A binder for the DUF1203 domain-containing protein of Betaproteobacteria faces a surface of mixed chemistry. Its strands and loops place acidic and basic side chains among aromatic rings, prolines and exposed peptide groups. The problem is to cover the nonpolar parts while compensating any polar group that loses its contact with water.

The target sequence is: MPAYRIIPIDPDFVARARAGRDDQGQLVEHHIAAGGEPLRDQLRRACAGERIILASYCPFESTGPYREYGPVFVSSELPAPAVPAWLPWEGDTPYLGRQIVVRGYSDEERIVDAYVSSRDQADADIARLFAQPDIRFILMRFAAWGCYALRLERQEPPEPAGSGG

The starting design, a helical minibinder of 68 residues, is: SKMSEKAAELLKELIEYLKKGEVEKAKKLMKKMIKDGYFNSNAQMRVVMIIGDDEDSAKRFLEVKRSV

Here is the predicted structure of the unmutated complex.
């Protein structure tokens, strides 16, 4: 098991977007995929011709100077897949590319530390972030424009049987 | 809509030129897309989302944007 747990994009947001309204209360945009758009609800890239939604997503719960809304694509109608145990670097239409921004956030949703990580360095960089006690979660962001890609939380180590907690 | 389908087809073609390194074809296509109303800030964001982690395509996209 990796040191992290992948947290899916909020399924209530996906349902609201499919009903027509995003996190800013605005009407969503319906598009036909050109192919390669990152589908946050599917953790893969779209095939050309797929029906997709562009909507504003806020991955934060609290007000504050680091709160932001940003564009995400989600599929118009596909059920959520099983959440993978490992970062989605592989596959026919791999969701992640060769580089990704990883930002560690505190419990107050402030940026504590960050890396621009290559695929080969990402696990080490995530481990370095989660070694900092002030970091509660990580947002992974696509490098060029900083759009939301994934949320990670610490994977708790399994406790030995019969040990005190 | 037919407009959304045409936009997706043109974006697909543009992205293929960028991936293949066909910079002059990409420039010509983007100029036509702008003239015909198919390339706006939303289209730009879609291209960036699609190719932004491919360094060569991203550099070519920047070159093409600067030429138009």
């Amino acid at each position: 098991m990796p040191a992290y747990r992948i947290i899916p994009i909020d399924p209530d947001f996906v349902a609201r977007a499919r009903a027509g309204r995003d996190d800013q209360g605005q009407l969503v945009e319906h598009h036909i995929a050109a192919g390669g758009e990152p589908l946050r609800d599917q953790l893969r890239r779209a095939c050309a011709g797929e029906r997709i939604i562009l909507a504003s997503y806020c991955p934060f719960e609290s007000t504050g100077p680091y709160r932001e809304y940003g564009p995400v694509f989600v599929s118009s109608e596909l059920p959520a897949p099983a959440v993978p145990a490992w970062l989605p670097w592989e596959g026919d239409t791999p969701y992640l590319g060769r580089q990704i921004v990883v930002r560690g956030y505190s419990d107050e949703e402030r940026i504590v530390d960050a890396y621009v990580s290559s695929r080969d360095q990402a696990d080490a960089d995530i481990a370095r972030l989660f070694a900092q006690p002030d970091i509660r979660f990580i947002l992974m962001r696509f490098a060029a424009w900083g759009c939301y890609a994934l949320r990670l939380e610490r994977q708790e180590p399994p406790e030995p049987a019969g040990s005190g907690g | 809509s037919k407009m959304s389908e045409k936009a997706a087809e043109l974006l697909k073609e543009l992205i293929e030129y960028l991936k293949k390194g066909e910079v002059e074809k990409a420039k010509k296509l983007m100029k036509k897309m702008i003239k015909d109303g198919y390339f706006n800030s939303n289209a730009q964001m879609r291209v960036v989302m699609i190719i932004g982690d491919d360094e060569d395509s991203a550099k070519r996209f920047l070159e093409v944007k600067r030429s138009v």

All structures here are predicted, and every effect on binding is computed from the modelled interface rather than measured. Each mutant adds one substitution to the running best, initially the starting design, whose placement on the target is uncertain.

For I50N, in the binder's third helix, the predicted binding verdict is unfavorable. A branched hydrocarbon gives way to a polar amide, but neither design docks reliably, so no particular contact can be blamed.

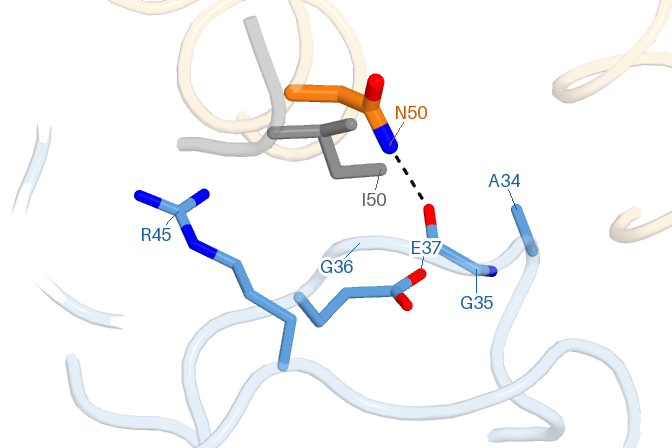
The I50N substitution, with the old side chain in gray, the new one in orange, and target Ala34, Gly35, Gly36, Glu37 and Arg45 in blue. Dashes in these pictures mark polar contacts in a single prediction; the text goes by what most predictions agree on, which may be fewer bonds.

Predicted affinity with E55Q shows no real departure from the running best. Removing this negative charge from the fourth helix leaves the binding mode unresolved, and the binder keeps Glu55.

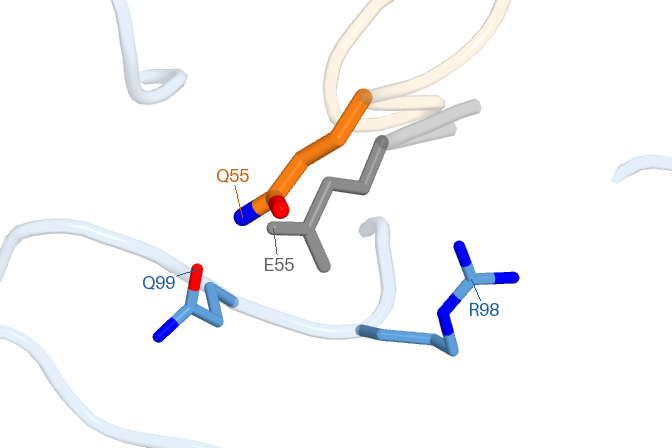
E55Q, shown with target Arg98 and Gln99.

With L11I, modelled binding persists essentially unchanged. The exchange of isomers in the first helix preserves hydrophobicity and moves only a branch point. Placement remains uncertain, and the substitution is not kept.

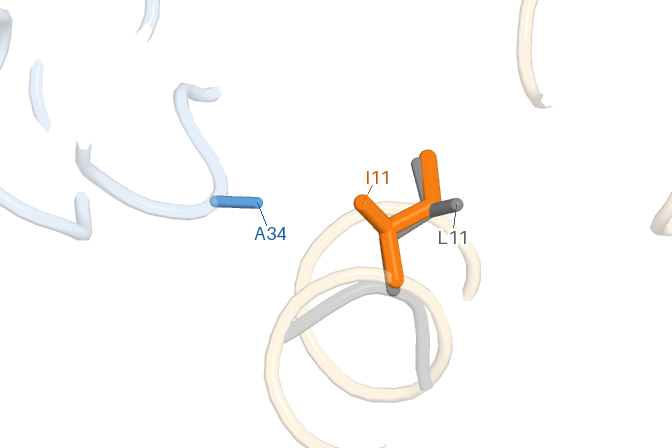
L11I, shown with target Ala34.

Expected affinity for the target after I50L is reduced. Leucine is about as hydrophobic as isoleucine, which suggests that shape matters here, although there is no dependable complex to confirm it.

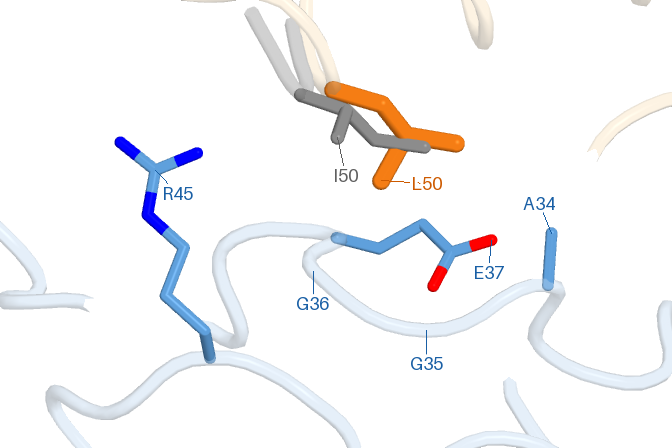
I50L, with target residues Ala34 through Glu37 and Arg45.

For binding to the target, I50E is predicted to be detrimental. A carboxylate is costly to bury, but with the docking still unsettled, that explanation is conjecture. The binder retains Ile50.

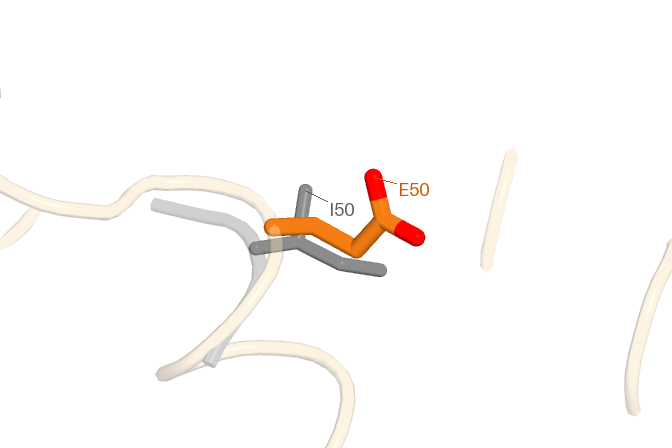
I50E, with the old binder laid onto the new pose and no target residue near enough to draw.

The computed verdict on M45I is unfavorable. A flexible thioether side chain in the third helix becomes shorter and β-branched, and the models are too uncertain to show what this costs at the interface.

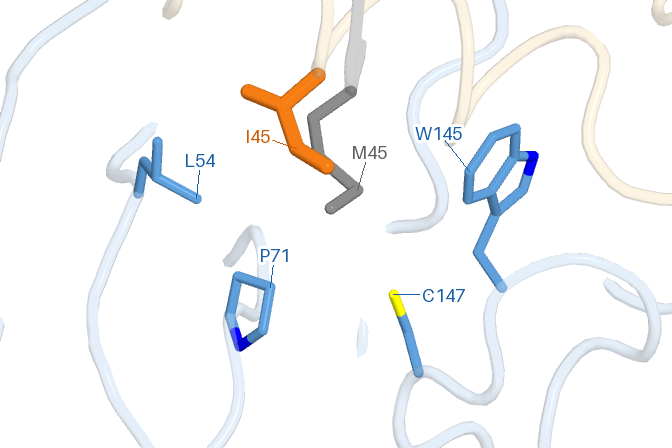
M45I, with target Leu54, Pro71, Trp145 and Cys147.

R46A brings a decline in predicted affinity from the running best. Alanine removes both the charge and most of the bulk of this third-helix residue, and without a trustworthy pose the two effects cannot be separated.

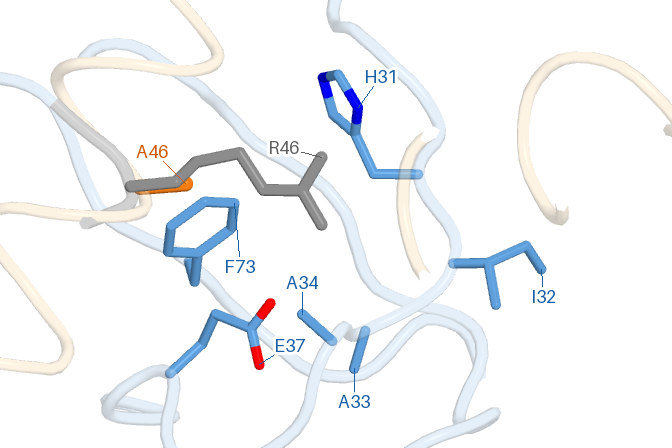
R46A, with target residues including His31, Glu37 and Phe73.

With M45V, modelled binding deteriorates. Valine shares the β-branch of isoleucine, so lost reach or lower helix propensity could account for both results, though no reliable contacts are available. The starting design remains the running best.

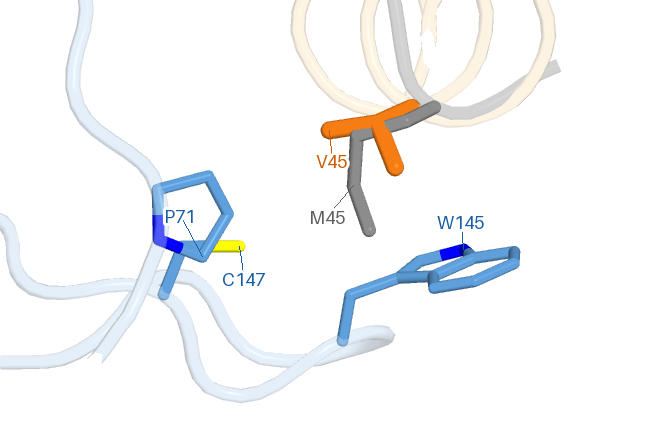
M45V, with target Pro71, Trp145 and Cys147.

Predicted affinity after N42S is improved. The complex now takes on a defined arrangement, in which Ser42 of the binder's third helix hydrogen-bonds to Glu29 on a target strand. A hydroxyl is a good donor to a carboxylate, and the short serine may fit where asparagine does not, although the earlier contacts are unknown. This mutant becomes the running best.

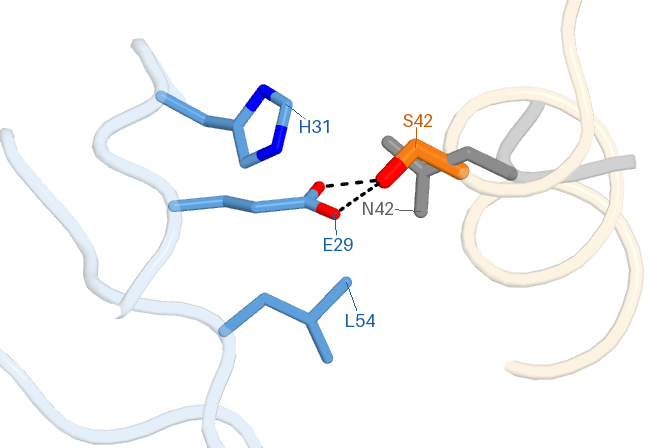
N42S, with target Glu29, His31 and Leu54.

For binding to the target, M49Q is computed to be beneficial. Binder Met49, in the third helix, lies against target Pro38, Phe142 and Cys147, with its backbone hydrogen-bonded to target Arg45. Glutamine exchanges Phe142 for target Phe73, keeps the other contacts, and adds hydrogen bonds to target Arg40 and the backbone of target Pro71. Its amide can both accept and donate, so it plausibly satisfies polar groups that methionine leaves unpaired.

The surroundings also adjust. Binder Asp53 leaves target Arg98 for a salt bridge with target Arg45, binder Asp54 pairs with Arg98, and binder Met45 loses contact with target Trp145. These shifts may contribute to the net result. Gln49 is carried forward with Ser42.

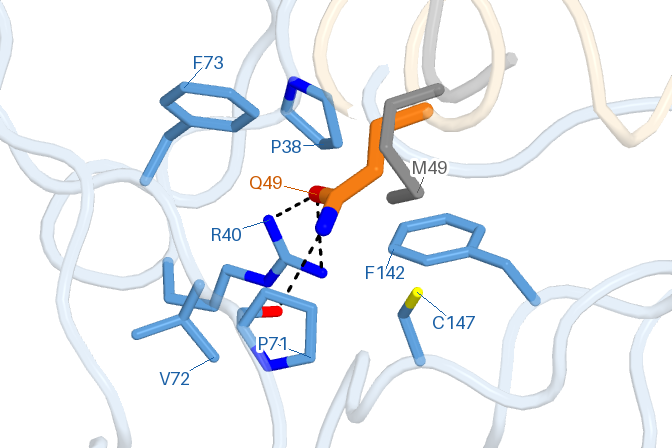
M49Q, with target residues including Pro38, Arg40, Pro71, Phe73, Phe142 and Cys147.

For R46E, the predicted binding verdict is neutral. Binder Arg46 forms a salt bridge with target Glu37, hydrogen-bonds to target His31 and the backbone of Ile32, and rests on His31 and Phe73. Glutamate preserves a hydrogen bond to His31 and the contact with Phe73, but brings its negative charge up against Glu37.

Elsewhere, binder Asp53 gains a main-chain hydrogen bond with target Ala143, and binder Leu62 meets target Trp145. These gains may offset the repulsion, or the original salt bridge may be worth little. The running best keeps Arg46.

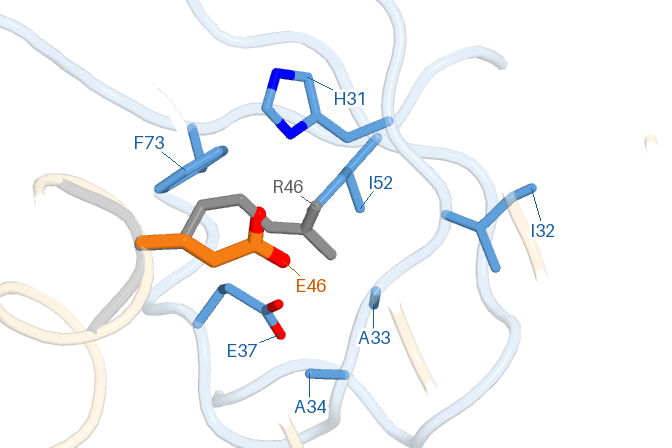
R46E, with target residues including His31, Ile32, Glu37 and Phe73.

L62D brings a steep decline in predicted affinity, and the complex loses its defined arrangement. Binder Leu62, in the fourth helix, has no consistent contact with the target in the running best, so the interface does not explain the loss. Aspartate might instead disturb the binder's own helical packing.

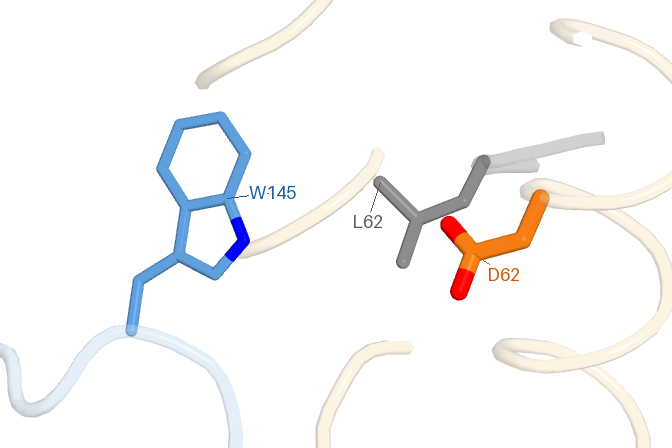
L62D, shown with target Trp145.

With Q49K, modelled binding deteriorates sharply. Binder Gln49 is hydrogen-bonded to target Arg40 and the Pro71 backbone, whereas the lysine mutant cannot be placed reliably. The ammonium group cannot accept a hydrogen bond and would put positive charge near Arg40 in partly nonpolar surroundings, a likely penalty that both methionine and glutamine avoid.

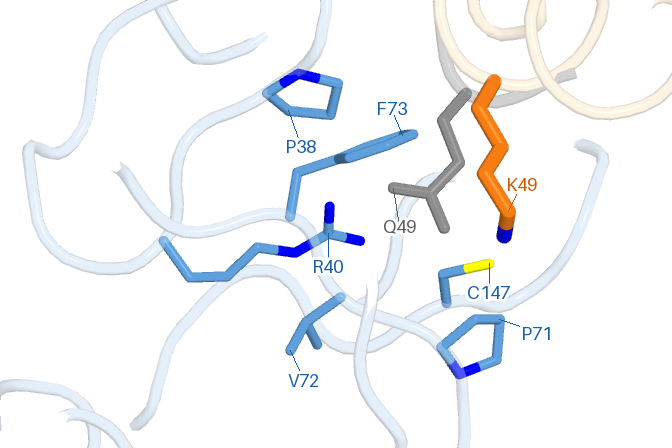
Q49K, with target residues including Pro38, Arg40, Pro71 and Phe73.

Expected affinity after G52F is greatly reduced. Gly52, in a binder loop, only grazes target Ala144, and with phenylalanine there is no longer a clear binding mode. The ring may lack room, or the turn out of the third helix may need backbone angles that glycine adopts most easily.

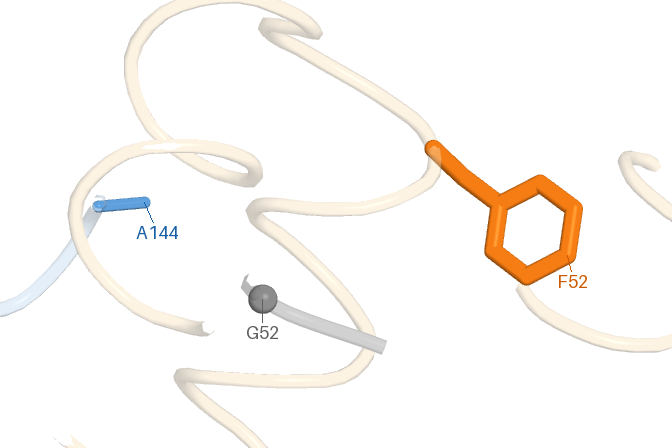
G52F laid onto the earlier design's pose, with target Ala144.

For binding to the target, R46H is predicted to be strongly beneficial. The binder gives up arginine's salt bridge to target Glu37 and its hydrogen bonds to target His31 and the Ile32 backbone. Histidine still lies against target His31 and Phe73, and now both packs against Glu37 and hydrogen-bonds to it. Next door, binder Met45 gains contact with target Leu54 and Phe73.

A compact polar ring apparently lets the helix seat more snugly on the strands. This reading fits the whole series: arginine and glutamate fare alike despite opposite charges, while alanine, tried in the starting design, offers little surface and fares worse. His46 joins Ser42 and Gln49 in the running best.

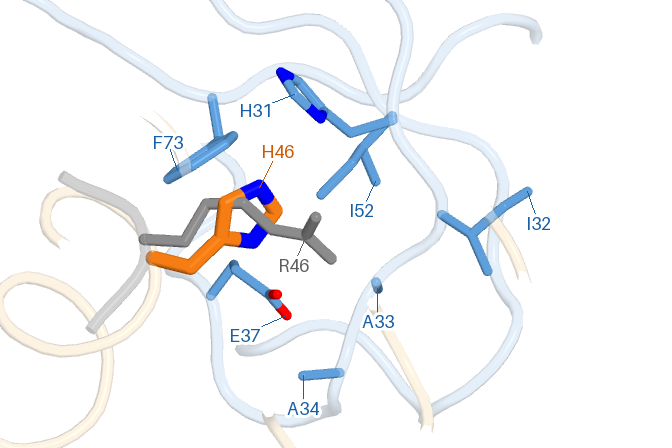
R46H, with target residues including His31, Glu37, Ile52 and Phe73.

The computed verdict on I50T is unfavorable. Binder Ile50 covers target Gly36 and Glu37 while its backbone hydrogen-bonds to target Arg45. Threonine retains the Gly36 and Arg45 contacts but trades the packing on Glu37 for a hydrogen bond to that residue's backbone. The new bond seems not to repay the lost nonpolar surface. Together with the earlier asparagine, leucine and glutamate mutants, this suggests a preference for both the shape and the hydrophobicity of isoleucine.

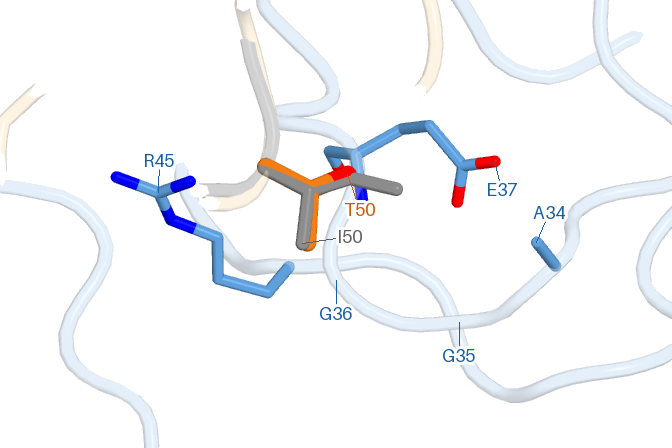
I50T, with target residues including Gly36, Glu37 and Arg45.

M45I, now made in the His46 background, brings a decline in predicted affinity. Binder Met45 spans target Leu54, Pro71 and Phe73, whereas isoleucine keeps Leu54 and Pro71 but misses the aromatic ring. Binder Met3 gains contacts with target His31 and the Ile32 backbone, and binder Leu11 with target Ala34, without rescuing the mutant. Methionine's reach is the likely advantage, consistent with the earlier isoleucine and valine results.

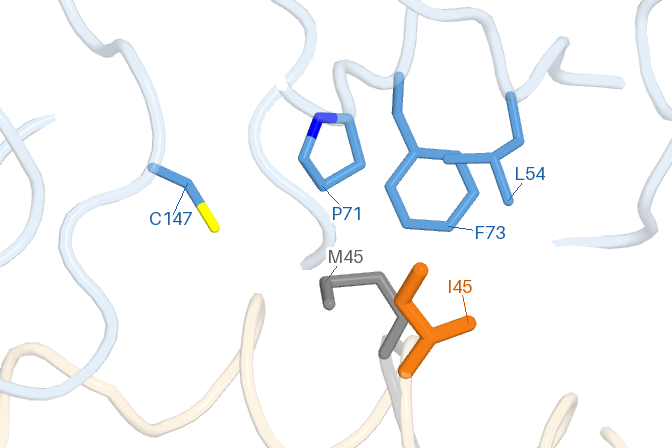
M45I, with target Leu54, Pro71, Phe73 and Cys147.

With E5G, modelled binding deteriorates relative to the running best. Either residue at this first-helix position merely brushes target Ile32, and binder Met3 actually gains packing on target His31 and backbone hydrogen bonds with His31 and Ile32. The contacts therefore do not account for the decline, which may reflect glycine's low helix propensity.

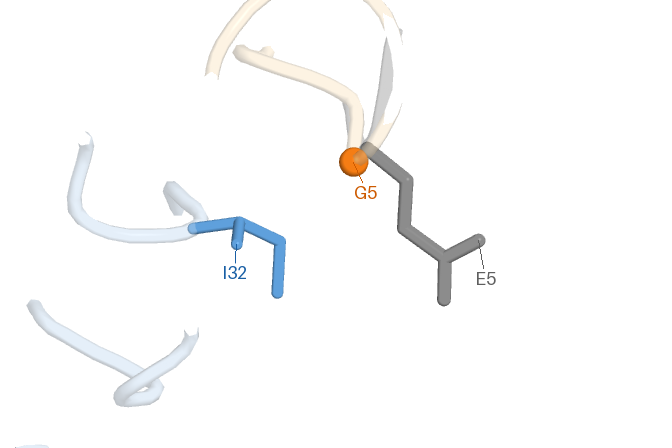
E5G, shown with target Ile32.

The best design overall combines N42S, M49Q and R46H. It has a confidently modelled interface and is predicted to bind far better than the starting design.

Its sequence is: SKMSEKAAELLKELIEYLKKGEVEKAKKLMKKMIKDGYFNSSAQMHVVQIIGDDEDSAKRFLEVKRSV

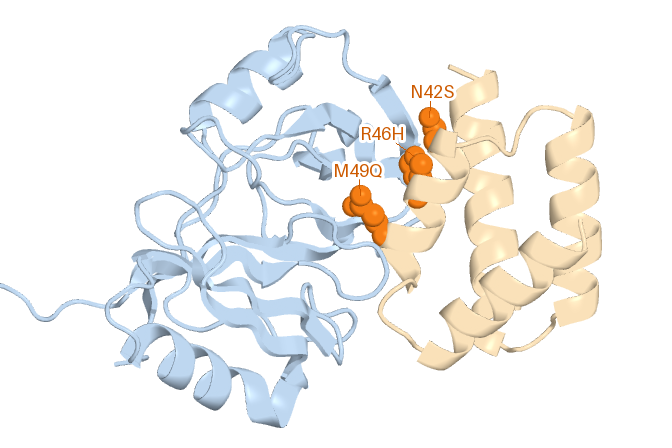
The whole final complex, with the target in pale blue, the binder in pale orange, and side chains that differ from the start as orange spheres.

The predictions favor a binder whose third helix carries the interface, with polar side chains of the appropriate size set among nonpolar ones. Position 42 suits a small hydroxyl directed at target Glu29. Position 46 suits a polar ring that lies against target His31 and Phe73 while bonding to Glu37. Position 49 suits a neutral amide that reaches target Arg40 and the Pro71 backbone.

Around these, the models prefer a long, flexible methionine at 45, over target Leu54, Pro71 and Phe73, and isoleucine at 50, over target Gly36 and Glu37. Supporting contacts, untested by substitution, come from binder Gln44 and Val48 on target Trp145, binder Ala8 and Lys12 on target Ile32 and Ala34 respectively, and binder Asp53 on target Phe142 and the Ala143 backbone.

The predictions disfavor positive charge at binder position 49, short β-branched residues at 45, truncation at 46, and polar or differently branched residues at 50. They also argue against a bulky ring at 52, aspartate at 62 and glycine at 5, positions that have little contact with the target but may help hold the binder in shape.